Designing a minibinder against the mouse class II histocompatibility antigen M alpha chain

A phenylalanine on a beta strand marks this site, with other aromatic rings and a glutamate nearby and a leucine-lysine-proline loop just beyond it. The target is the Ig-like C1-type domain of the mouse class II histocompatibility antigen M alpha chain, and the binder is a 65-residue miniprotein. The structures and binding outcomes described here all come from computational prediction rather than measurement.

Target sequence: PKLEGQIPVSRGLSVAEVFTLKPLEFGKPNTLVCFISNLFPPTLTVNWQLHSAPVEGASPTSISAVDGLTFQAFSYLNFTPEPFDLYSCTVTHEIDRYTAIA

Starting binder: PAFTIRSRRGRTYTVFPARYGPNRIAFTVVDEEGRAYPGPIASSMRRLRRLARIMVEHIDAYADQ

Predicted starting complex, target first:
């Protein structure tokens, strides 16, 4: 029998959402923020992509406790918005990997 | 319905939700100068309020830079 449906000890599904620190204006420098919540255990790797190509230069991921049981994390990427650019934030947590598209 | 968030510095941000489906709620954060910051799509109003506060804390921290 397979154990594919077995749930690990970690709680719930972590969630990632993306927003910017400034109003979106083409050609004006800005910052993307990937917010990861419901994180347990508090370990992860965050990678950014422009379309499907990796983008470097993201700040170190900041992890903090929320309520003693779960954690949250932030990753920041400086960028300049351009029309039709598709940025995404990919999170690897334990054996799980998921992507939030901006 | 619209609601406000007061930052640690006492600045007021107004959040305008717009529902597009049972688990798809868009929102925009507007600062005191009228600048608009679009938020991610939220699955519930509870999630939306949490996301909006996270955004406000970040936006407000960078406002003086």
């Amino acid at each position: 029998p397979k154990l594919e449906g077995q749930i690990p000890v970690s709680r719930g599904l972590s969630v990632a959402e993306v927003f910017t620190l400034k109003p979106l204006e083409f050609g004006k420098p800005n910052t993307l923020v990937c917010f990861i919540s419901n994180l347990f255990p508090p370990t992860l790797t965050v990678n950014w992509q422009l379309h499907s190509a990796p983008v470097e230069g993201a700040s170190p991921t900041s992890i903090s406790a929320v309520d003693g049981l779960t954690f949250q994390a932030f990753s920041y990427l400086n960028f300049t918005p351009e029309p039709f650019d598709l940025y995404s934030c990919t999170v690897t947590h334990e054996i799980d990997r998921y992507t939030a598209i901006a | 319905p619209a609601f406000t968030i007061r930052s640690r510095r006492g600045r007021t941000y107004t959040v305008f939700p717009a529902r597009y489906g049972p688990n798809r709620i868009a929102f925009t954060v507007v600062d005191e100068e009228g600048r608009a910051y679009p938020g991610p799509i939220a699955s519930s109003m509870r999630r939306l309020r949490r996301l909006a506060r996270i955004m406000v804390e970040h936006i407000d921290a960078y406002a003086d830079q």

That phenylalanine is the target's F19, and the binder's helix lays I54, M55 and H58 against it. The same helix reaches the target's E17 with R47 and the target's L21 with Y62, while a binder strand sets R35 and Y37 against the loop. Each step modifies the running best, which at first is the starting design.

Step 1. L51->N replaces a helix leucine that rests against the target's E17 and F35. Predicted affinity falls, and the leucine stays. The variant cannot be placed reliably on the target, but a small polar amide is probably a poor substitute for leucine beside a phenyl ring.

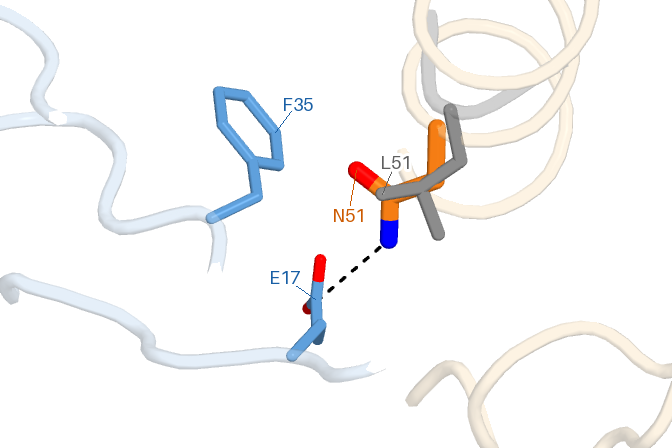
The binder's L51->N beside target E17 and F35, with the old side chain gray, the new one orange and target residues blue. In every panel, a dashed line is a polar contact in that particular model; a bond that most other predictions lack is treated as absent in the text.

Step 2. Y37->E + H58->V + Y62->I changes three binder rings. Y37 lies along the target's L21, K22 and P23, and Y62 also touches L21. H58 sits among the target's F19, L21, F74 and Y76 and hydrogen-bonds to Y76. Predicted affinity is far lower, so the set is dropped. No dependable pose emerges. Losing so much ring surface is a likely cause, though the cost cannot be divided among the three.

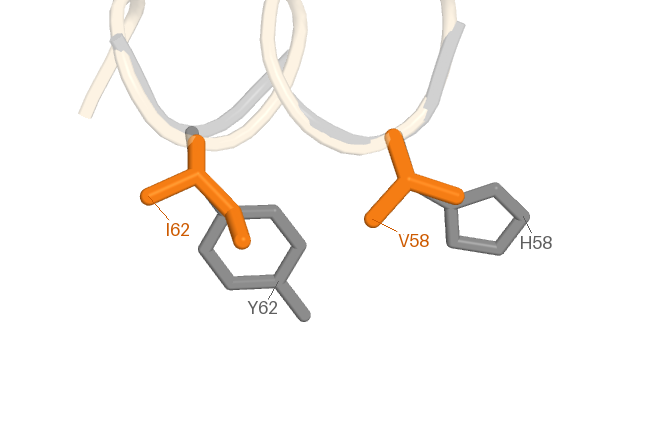
H58->V + Y62->I, with the old binder laid onto the new pose and no target residue near enough to draw.

Step 3. In R35->I + P40->F + R47->V, the strand residue R35 touches the target's P23 and the loop residue P40 touches its E17. On the helix, R47 forms a salt bridge with that glutamate and a hydrogen bond to the target's S37. The predicted effect is strongly negative, and the running best is unchanged. The binding geometry is uncertain, but surrounding a carboxylate with hydrophobic groups while removing its countercharge could well be costly.

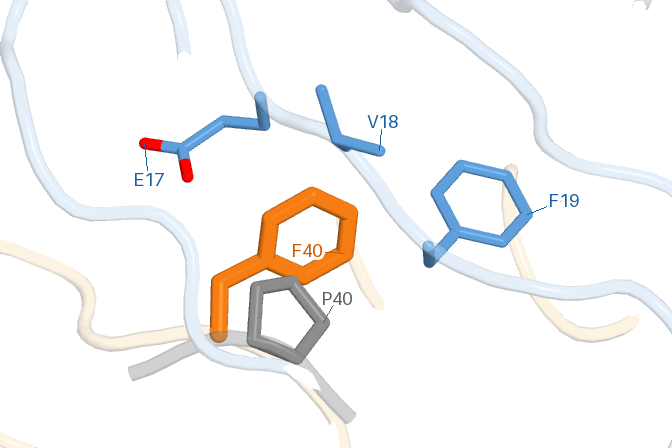
The binder's P40->F with target E17, V18 and F19.

Step 4. A36->I + P40->L alters a strand alanine that grazes the target's P23, along with the proline beside the target's E17. Predicted affinity is lower, and neither replacement is kept. With no trustworthy pose, one can only suggest that the larger side chains crowd the interface or that the loop needs proline's stiffness.

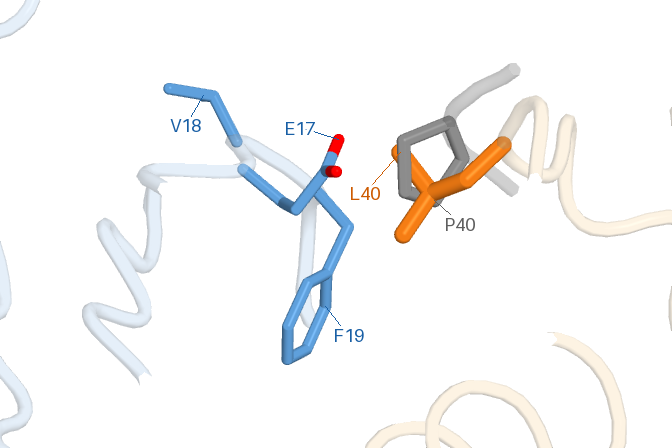
The binder's P40->L with target E17, V18 and F19.

Step 5. Y37->D + R47->Y + L51->I spans the interface: Y37 covers the target's loop, R47 engages its E17 and S37, and L51 meets its E17 and F35. Predicted affinity falls steeply, and the set is discarded. The new contacts cannot be assigned. Loss of the tyrosine's packing and of the salt bridge may both contribute, and the milder isoleucine swap cannot be judged separately.

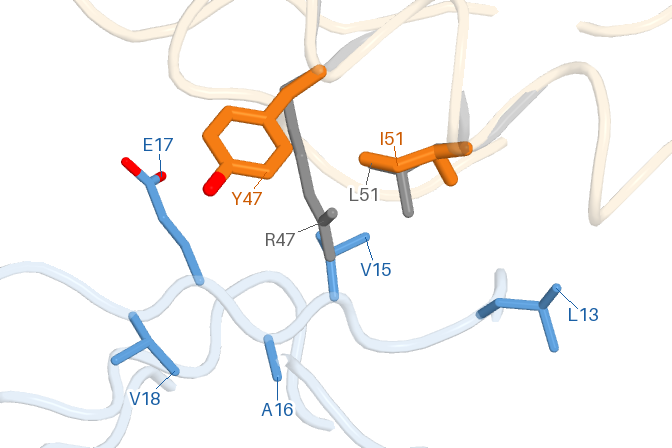
R47->Y + L51->I, with the old binder laid onto the new pose, near target L13, V15, A16, E17 and V18.

Step 6. P40->T + R47->S puts small hydroxyl side chains in place of the proline and arginine that meet the target's E17. The predicted effect is negative, so both originals remain. The placement is again doubtful. Serine cannot supply a salt bridge, which would fit the other losses involving R47, although each of those also carries further replacements.

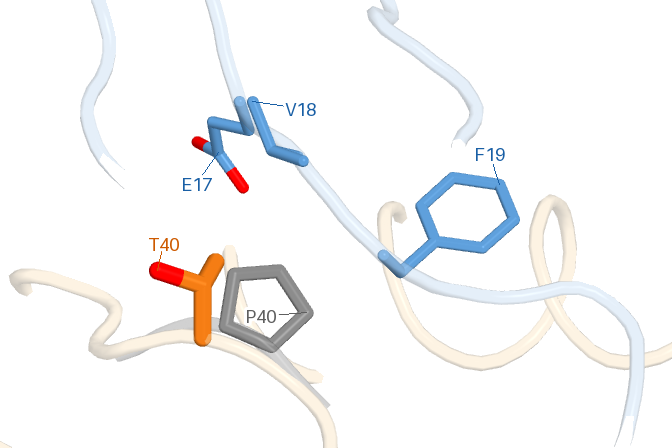
The binder's P40->T with target E17, V18 and F19.

Step 7. Y37->R changes only the strand tyrosine lying on the target's L21, K22 and P23. Predicted affinity falls, and the tyrosine is retained. Although the complex is poorly defined, the loss here belongs to one position. A flat ring probably covers this loop better than a charged side chain, a reading consistent with the glutamate and aspartate tried earlier.

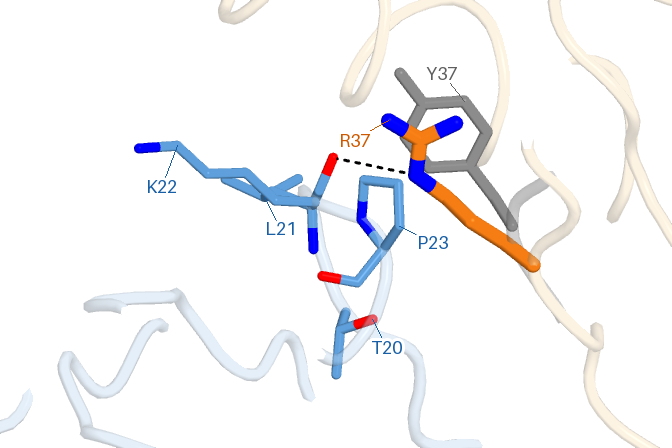
The binder's Y37->R with target T20, L21, K22 and P23.

Step 8. A26->R + M55->V involves a strand alanine with no lasting target contact and a helix methionine that leans on the target's F19. Predicted affinity is about the same, and the starting design remains the running best. The variant has no reliable pose, so this is weak evidence that valine can do the methionine's job.

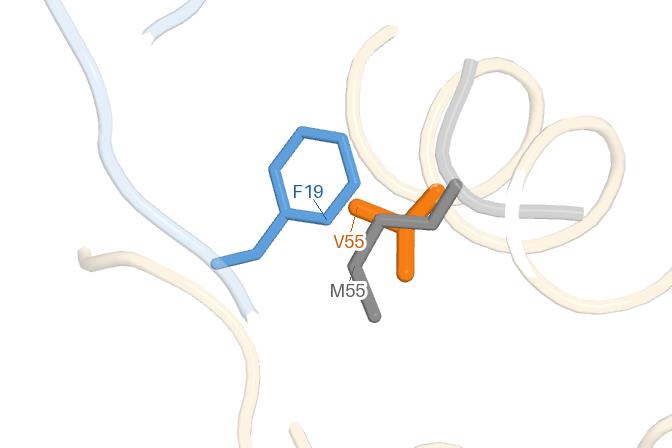
The binder's M55->V with target F19.

Step 9. P38->A + I54->V replaces a strand proline that makes no steady contact and a helix isoleucine set against the target's F19, F35 and F74. Predicted affinity rises, and this becomes the running best. V54 meets the same rings, while A38 just brushes F19. The smaller valine may seat the helix more comfortably, or removing proline may relax the strand; the pair does not distinguish these.

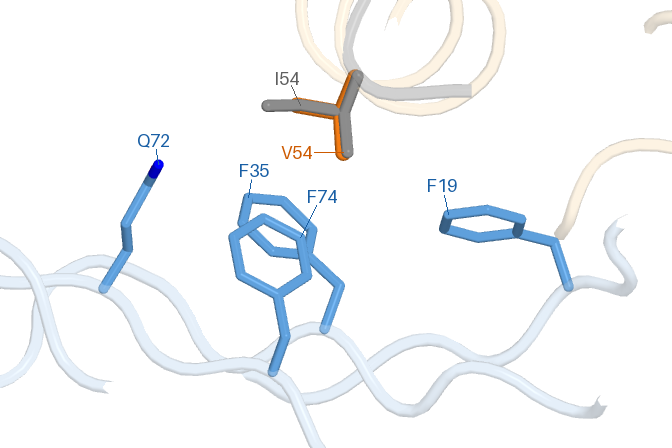
The binder's I54->V with target F19, F35, Q72 and F74.

Step 10. Y62->D replaces the tyrosine near the helix's end that touches the target's L21. Predicted affinity is much higher, and the aspartate is carried forward. D62 still contacts L21 and adds a salt bridge to the target's K22. This single replacement accounts for the gain, most likely because it gives the lysine a countercharge.

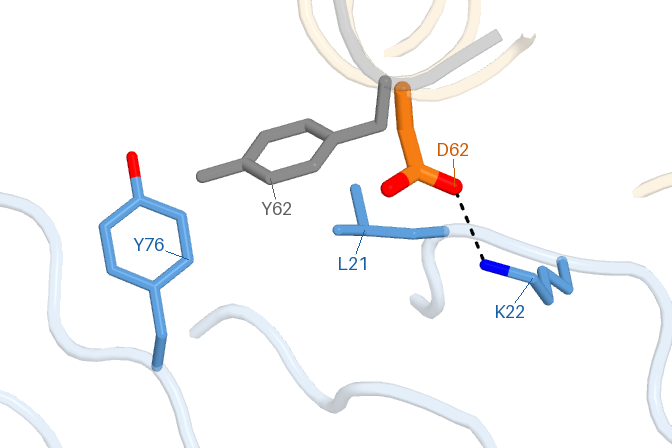
The binder's Y62->D with target L21, K22 and Y76.

Step 11. A18->E + I41->K + D60->S changes a strand, a loop and a helix position respectively, none in steady contact with the target. The predicted effect is positive, and all three join the running best. The new side chains make no lasting contacts either, so the interface does not explain the gain.

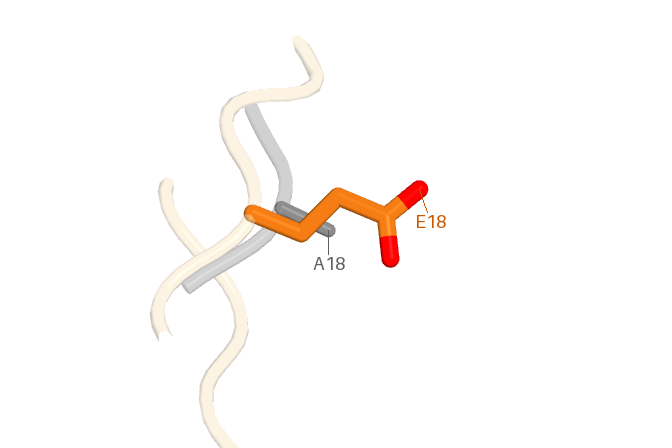
The binder's A18->E, with no target residue close enough to draw.

Step 12. Y20->L + L48->V trims a strand tyrosine and a helix leucine, neither of which consistently touches the target. Predicted affinity rises slightly, and both replacements are kept. L20 and V48 also stay out of regular contact, leaving the small gain without an evident cause.

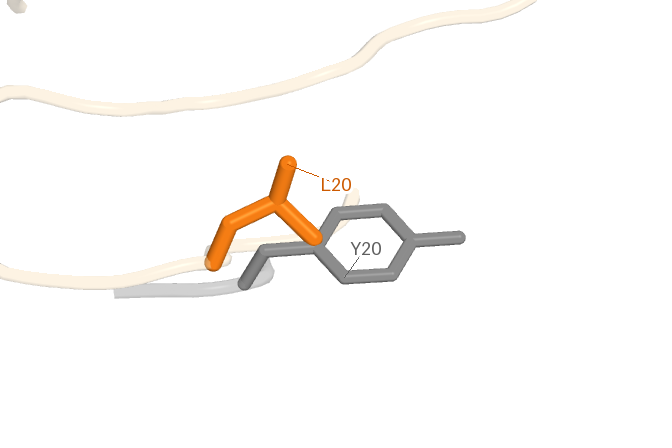
The binder's Y20->L, with no target residue close enough to draw.

Step 13. R24->H + K41->H exchanges basic residues in a strand and a loop, both without a steady partner on the target. Predicted affinity is essentially unchanged, and the running best stands. Neither histidine finds a lasting partner, which probably explains the indifference.

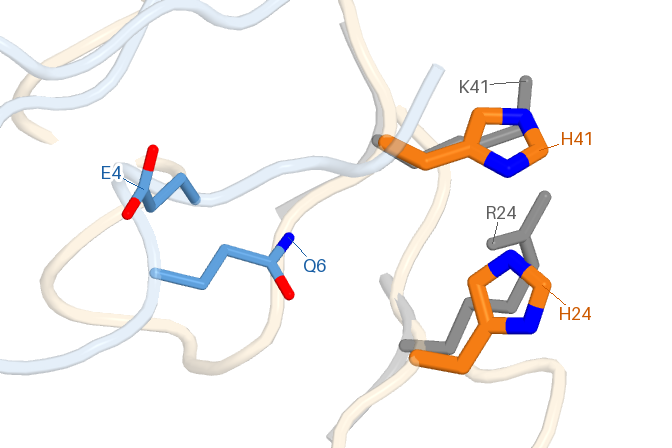
The binder's R24->H + K41->H with target E4 and Q6.

Step 14. K41->V + R50->E changes the same loop lysine and a helix arginine that hydrogen-bonds to the target's Q72. The predicted effect is roughly neutral, and the pair is not adopted. Neither new residue holds a target contact. The bond to Q72 therefore seems to contribute little, unless the valine offsets its loss.

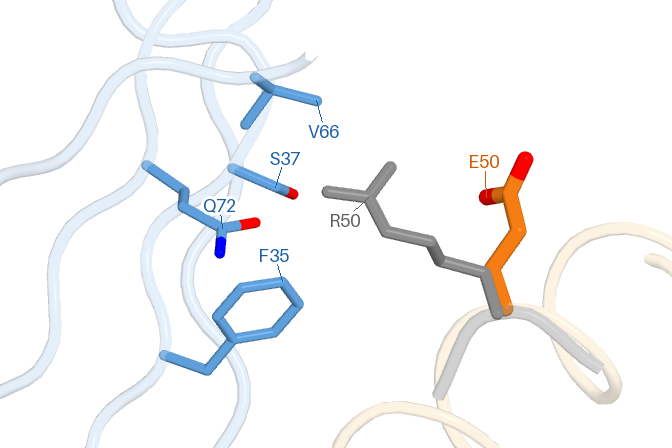
The binder's R50->E with target F35, S37, V66 and Q72.

The best design overall is the one from step 12, carrying A18->E + Y20->L + P38->A + I41->K + L48->V + I54->V + D60->S + Y62->D. Its predicted affinity is far higher than the starting design's, and its interface is modelled with confidence.

Final binder: PAFTIRSRRGRTYTVFPERLGPNRIAFTVVDEEGRAYAGPKASSMRRVRRLARVMVEHISADADQ

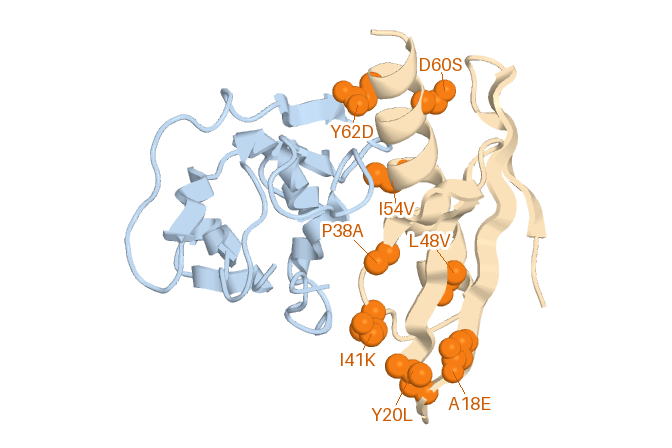
The whole final complex, with the target pale blue, the binder pale orange and side chains that differ from the start as orange spheres.

The predictions favor a binder that covers the target's aromatic patch and pairs with the charges on either side. On the helix, that means hydrophobic L51, V54 and M55 over the patch formed by the target's F19, F35 and F74, with H58 hydrogen-bonding to its Y76 and I59 against its L21. Binder position 62 favors aspartate facing the target's K22, the clearest single gain. At the other end, the binder's R47 and P40 appear worth keeping beside the target's E17, though they are only ever replaced in combinations. On the strand, Y37 supplies a ring for the target's loop, with R35 alongside.

The predictions disfavor a small polar side chain at binder position 51, a charged one at 37, and combinations that remove P40, R47 or H58. Positions away from the interface can raise predicted affinity too, for reasons the contacts do not reveal.